Side-chain substitutions in a minibinder against a Streptomyces DUF6299 protein

The site on this DUF6299 family protein, from an unclassified Streptomyces, posed a mixed chemical problem. An exposed strand edge offered backbone hydrogen bonds among charged side chains, while a neighbouring loop set leucines beside an arginine. Nothing was measured in a laboratory; structures and outcomes alike were computational predictions.

Target sequence: MATTGPRMALAALAALGATAVFTAPANAAPYGNDIYVSSEAHIAPDGTIHLSGEYHCTAPSPSGAVQIKATIEQEDVRLSIGGGDARCDGEVHDWSAHGTLRLTPTVHAGEALAKAELQEIRFGGGLLPRSIDTVAQDARPVRVIDHR

Starting binder, 93 residues: EKLFKKMDVLIKYEDGIVYVQIQPIKPGGPEYQEYERKFPASRAEEIREKYLKMRERFRKEENLDEEDEKIFDEFVEEFKERYEEVLEEIKAQ

Here is the predicted structure of the unmutated complex.
């Protein structure tokens, strides 16, 4: 089993004994928006980098939409990749993102740091986005596996 | 499927650090990508050489059609121009 997210031991570990710190797992608010990034990232045979994981979210504000942004960092390189629109119906869904930029150095097999974000984008009056807010994120070490 | 999309290249130098940023002109969607690399100015010549070698190898190994070749060549020329501007800025410091 992959490690739980950086917040996996959320209340459980910090509580040391469930006595001191308690967040009721039944509260909808702590589970309203969440995203996890898999501890493995993959370089496909065609050279593209693939990131994946799971998320859940609740409906955005009436003027907003939720999108997924995945980032991988290794050494002096940072690559951010769109993961598409999120379905915010309160259910858990898979997400995936892949990058195809081959004209610059990308990541290689070994250790890297990955981050996934749920971003709410709010539109003002139907023009350009008015704001972009991260409503959930996960960041962890990942192992990059090269399948070439 | 199209091999390349037109890209926006920004190379800048701030406080001893060189930033190389490459992104599609139209952000968003499932093919959205942003690339950033940052490094100290002392490595700028070394890293330029690595970019040039990688692109030379790419050109030799890929069988590009005429349209993709044009896009690739334009990207490489724009990248070289932006990089040279930064190298001159570093020297002027």

Initially, binder residues 32 to 38, mostly in the third strand, paired with the backbone of target Gly82, Ser80, Arg78 and Asp76. The binder's helices covered the target loop around Leu103.

The first mutant combined Q33N and Y35F in the pairing strand with F75Y in the second helix, and its predicted complex was far less stable. Binder Gln33 had hydrogen-bonded to the target loop, while Tyr35 had lain against target Val77 and Phe75 against target Leu103. No reliable pose emerged to apportion the loss, and the starting design remained the incumbent.

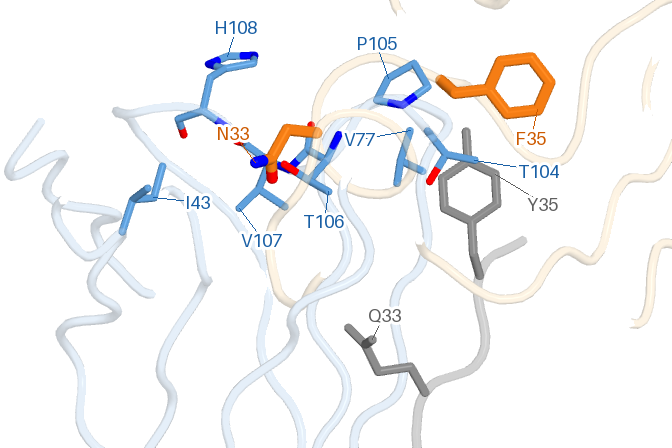
Y35F and Q33N are overlaid on the earlier pose near target Val77, Thr104 and Pro105, with old side chains gray, new ones orange and target residues blue. Dashes in these pictures mark polar contacts in a single prediction; the text goes by what most predictions agree on, which may be fewer bonds.

Relative to the incumbent, the loop substitutions P30G and E31Q gave worse predicted binding. Binder Pro30 had only grazed target Gly82, and Glu31 had no steady partner. The mutant could not be placed confidently, and these sparse contacts did not explain why.

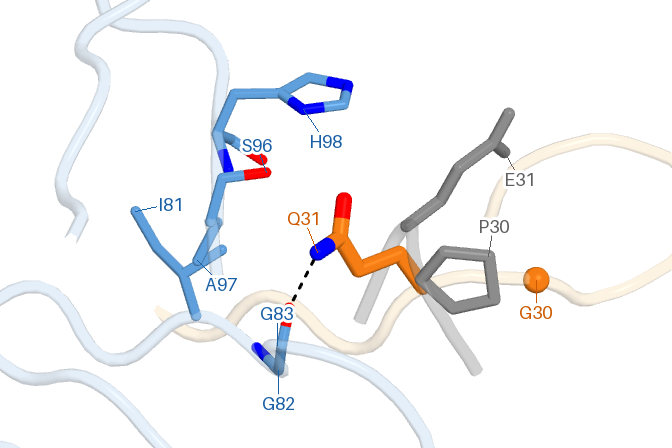
E31Q and P30G are shown near target Gly82, Gly83 and His98.

When E36R, K38R, R43K and F72D were introduced, modelled binding became much looser, with no dependable pose. Binder Glu36 and Arg43 had formed salt bridges with target Arg78 and Asp76, respectively, and binder Phe72 had rested against target Leu103. Reversing one charge and placing another beside a leucine were both plausible costs.

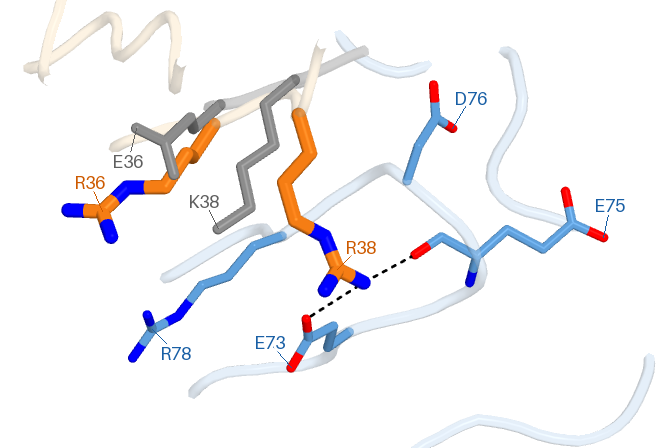
E36R and K38R appear with target Asp76 and Arg78.

As for R37H in the strand and M54N in the first helix, the binder was predicted to bind better. His37 gave up a salt bridge but stayed against target Asp76 and Val77. Where methionine had only packed, Asn54 hydrogen-bonded to the backbone of target Arg102 and Leu103, and binder Tyr35 and Arg57 also gained bonds to that loop. Satisfying its exposed backbone may have outweighed the lost bridge. This mutant became the incumbent.

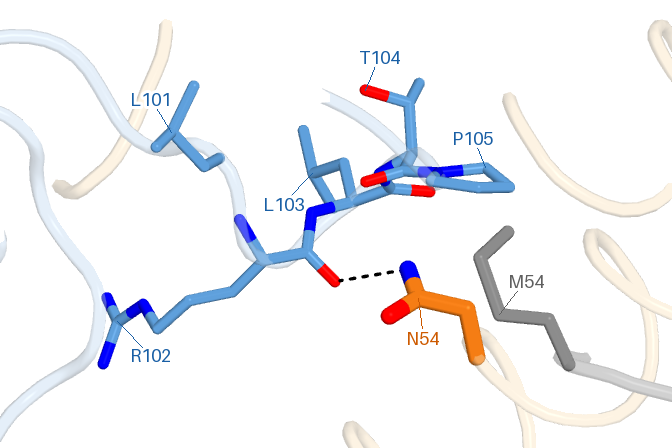
M54N is shown beside the target loop from Leu101 to Pro105.

Once the binder acquired P30N, E36W and N54Y, the computed complex was less stable. Asn30 gained a bond to the backbone of target Gly84, but Trp36 replaced the salt bridge to target Arg78 with packing. Tyr54 lay against the target loop without asparagine's hydrogen bonds, and binder Arg57 lost its bond there too. Aromatic bulk apparently could not replace these polar interactions.

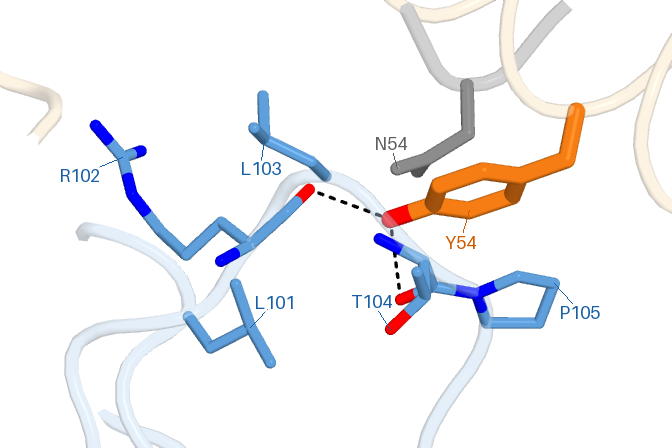
N54Y appears with target Leu103, Thr104 and Pro105.

Compared with the incumbent, Y32F, Q33H, E34W and Y35R together were predicted to be far worse. They altered four consecutive side chains along the pairing segment and left the pose uncertain. Binder Tyr35 had contacted target Val77, Leu79 and Thr104, a largely nonpolar patch that probably suited arginine poorly.

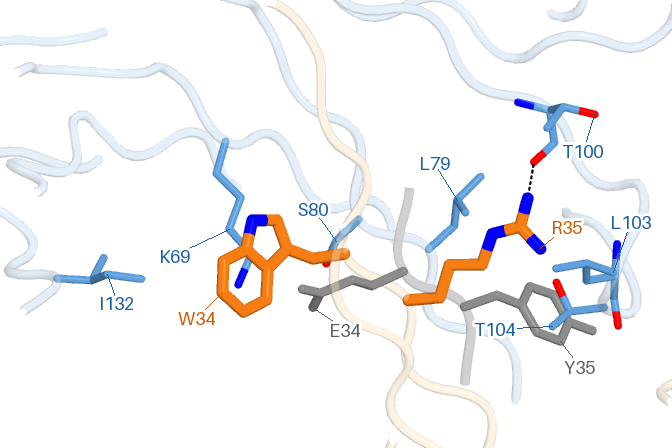
Y35R and E34W are shown near target Lys69, Leu79 and Ser80.

Introducing G29P in the loop and Y51F in the first helix led to much looser predicted binding. Binder Gly29 had brushed target Gly82, and Tyr51 had covered target Thr104 and Pro105. Proline restricts the backbone and phenylalanine lacks a hydroxyl, but without a trustworthy pose the cause stayed unresolved.

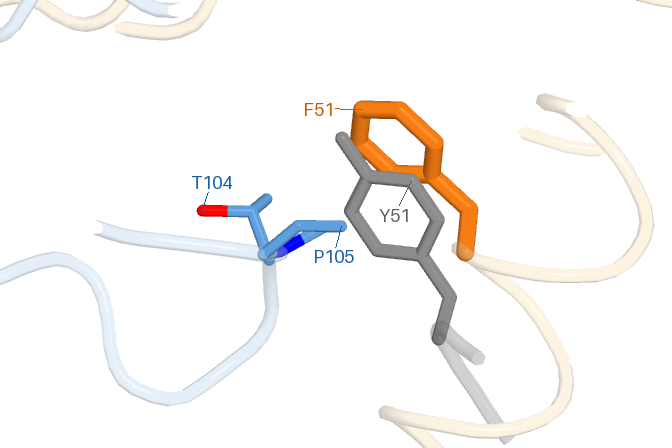
Y51F appears beside target Thr104 and Pro105.

With E1H, P30G, Y32F and E34R, the binder ended up with worse predicted binding. His1 and Gly30 made no lasting contact, while Phe32 spread across target Ser80, Ile81 and Gly82. Binder Arg34 kept the backbone bond to target Ser80 but brought a positive charge close to target Lys69, suggesting repulsion.

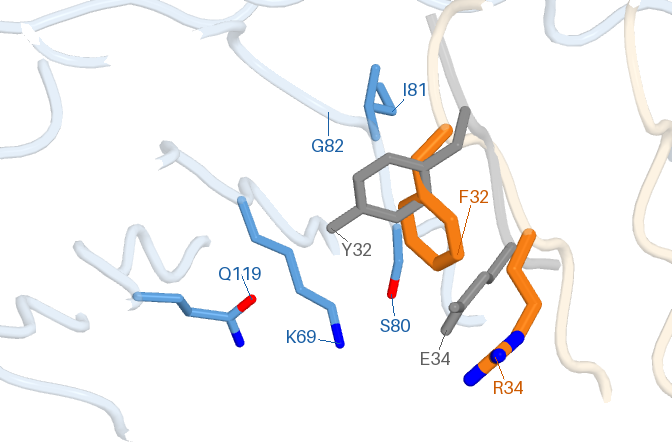
Y32F and E34R are shown with target Lys69, Ser80, Ile81 and Gly82.

Given E14K, Y32F and R55F, the complex was predicted to be more stable. In the first helix, Phe55 reached target Leu103, whereas Arg55 had held no steady contact in the incumbent. Covering that leucine was a plausible benefit, although binder Phe4 withdrew from it. Lys14, in the first strand, had no partner, and Phe32 lost the backbone bond to target Gly82 in this model. All three substitutions were carried forward.

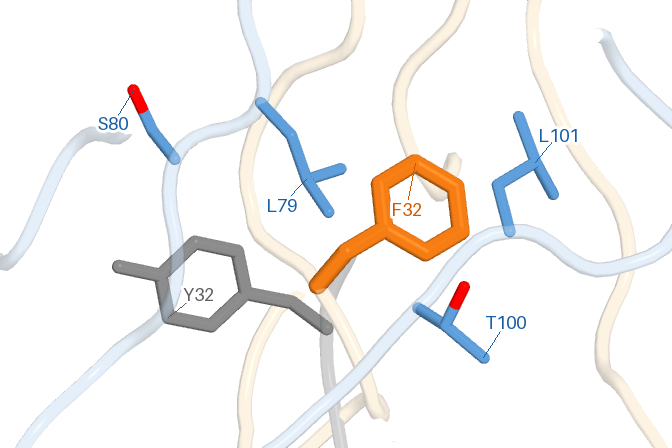
Y32F is shown near target Leu79 and Ser80, with the old binder overlaid on the new pose.

Against this incumbent, L3N, Q33E and E36Y were computed to be far worse, and no convincing pose was found. Binder Leu3 and Gln33 had made little or no contact, whereas Glu36 had paired with the charge of target Arg78. Removing that acid may have contributed.

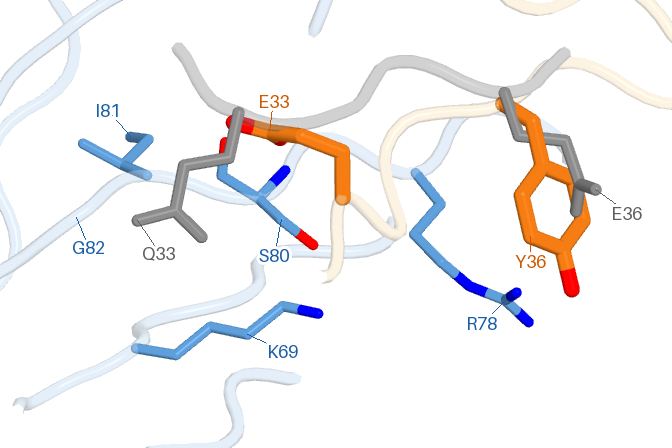
E36Y and Q33E are overlaid on the earlier pose near target Lys69, Arg78 and Ser80.

When G29P, P30G, E31Q and Q33M were introduced, predicted binding tightened. Binder Gln33 had only skimmed target Ser80, but Met33 settled against target Leu79, Gly99, Thr100 and Leu101, a surface suited to a flexible nonpolar chain. The three loop residues touched the target lightly at most. Those same loop substitutions had appeared in poorer mutants, so their effect may have depended on context. All four entered the incumbent.

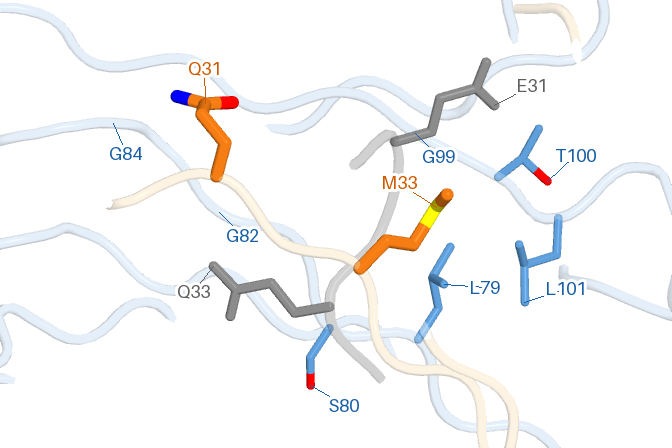
Q33M and E31Q appear with target Leu79, Gly82, Gly99 and Leu101.

As for E81K and V86A in the second helix, the binder was expected to bind about as well as before. Neither position engaged the target before or after substitution, and the incumbent was retained.

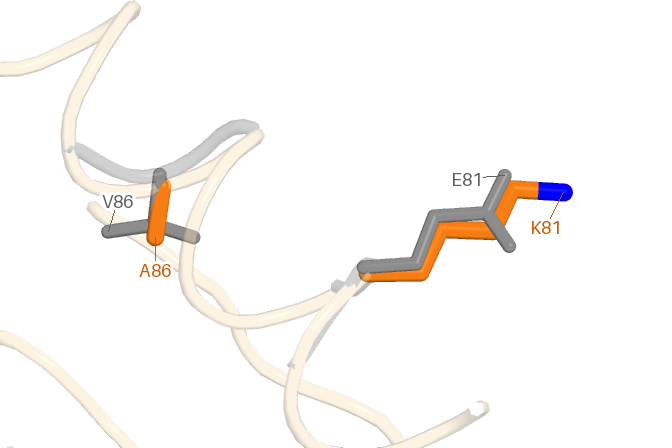
E81K and V86A are shown with the old binder overlaid on the new pose and no target residue close enough to draw.

After the binder acquired L3V, G30I and K38R, the modelled complex was about as stable as before. Ile30 added packing against target Gly84 and Asp85 without evident benefit, and Val3 made no steady contact. Like the lysine it replaced, Arg38 bonded to target Asp76 through its backbone and sat near the like charge of target Arg78. None was kept.

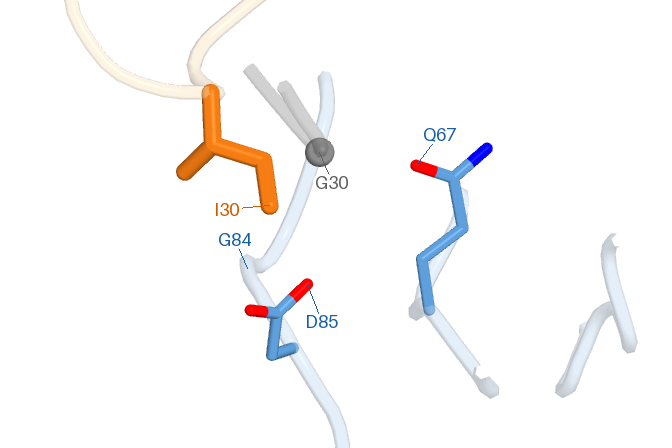
G30I appears near target Gln67, Gly84 and Asp85.

Set against the incumbent, E1H, Y51F and V86A gave worse predicted binding. Phe51 covered target Thr104 and Pro105 as tyrosine had, His1 lost a faint contact with target Arg102, and Ala86 stayed off the interface. Binder His37 also lost a hydrogen bond to target Asp76, but these small shifts offered no clear explanation.

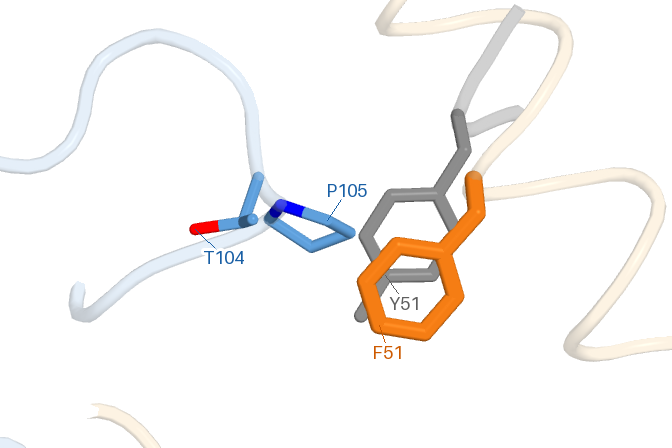
Y51F is shown with target Thr104 and Pro105.

Introducing G30H, M33S, Y35Q and F72M produced much looser computed binding and no reliable pose. Binder Met33 and Tyr35 had together covered target Val77, Leu79 and Leu101, so smaller, more polar replacements probably left that patch poorly filled. The ring of binder Phe72 was also removed from target Leu103, while Gly30 had made only light contact.

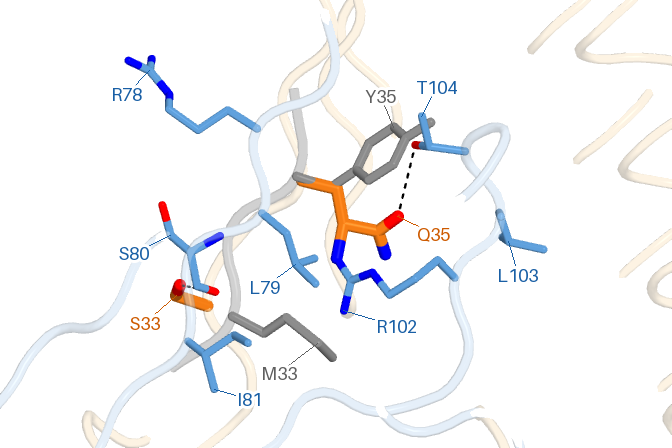
Y35Q and M33S appear near target Leu79, Leu103 and Thr104.

With F32D and E34K, the binder was predicted to bind worse. Both backbone bonds survived, but Asp32 lost the ring's packing against target Lys69, Ile81 and Gly82. Lys34 reversed a charge, as arginine had earlier, although no close repulsion appeared here. Either change could have contributed.

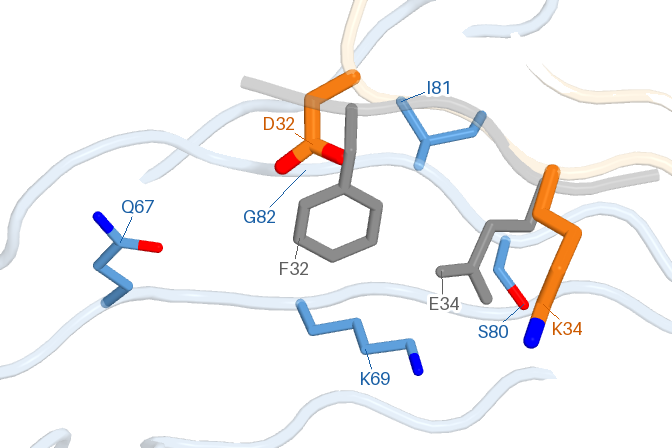
F32D and E34K are shown with target Lys69, Ser80, Ile81 and Gly82.

Given K2M, Y35M, Y51F and N54Q, the predicted complex was about as stable as the incumbent, which was retained. Met35 lost tyrosine's bond to target Pro105 but covered target Val77, Leu79 and Leu101, suggesting that nonpolar bulk could serve there. Gln54 kept a bond to the backbone of target Arg102, Phe51 preserved its packing, and Met2 had no partner. A new bond from binder His37 to target Pro105 may have offset the losses.

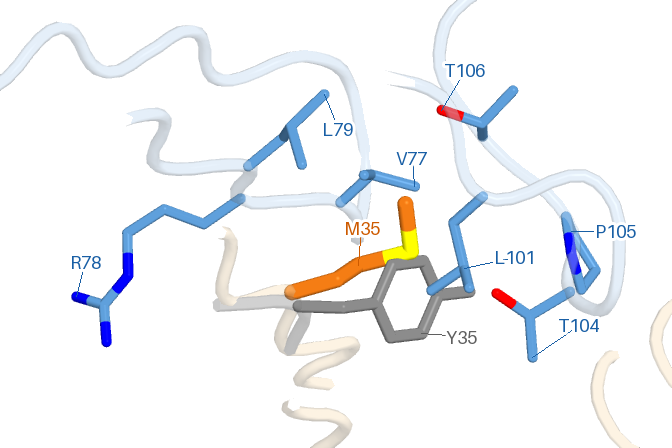
Y35M appears among target Val77, Leu79, Leu101 and Thr106.

The best design overall was the eleventh mutant, which carried E14K, G29P, P30G, E31Q, Y32F, Q33M, R37H, M54N and R55F. Its interface was modelled confidently, and its predicted binding was far better than that of the starting design.

Final sequence: EKLFKKMDVLIKYKDGIVYVQIQPIKPGPGQFMEYEHKFPASRAEEIREKYLKNFERFRKEENLDEEDEKIFDEFVEEFKERYEEVLEEIKAQ

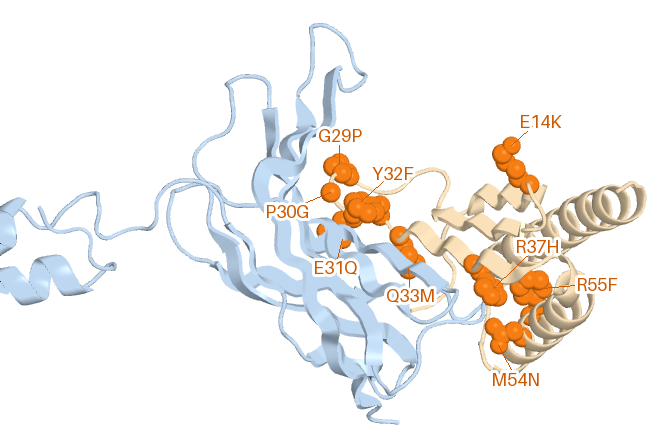
The final complex is shown with the target pale blue, the binder pale orange and side chains that differ from the start as orange spheres.

The predictions favored a binder that paired its backbone with the target edge from Asp76 to Gly82 and covered the adjacent nonpolar surface. On the binder, this meant an aromatic ring at position 32, methionine at 33, and tyrosine or possibly methionine at 35, with phenylalanines at 55, 58, 72 and 75 around target Leu103. They also favored an amide at binder position 54 to bond with the target loop's backbone, and glutamates at 34 and 36, the latter facing target Arg78.

The predictions disfavored mutants with a positive charge at binder position 34, no acid at 36, arginine or glutamine at 35, or no ring at 32 or 72. Because every mutant combined substitutions, these preferences remained inferences from grouped changes.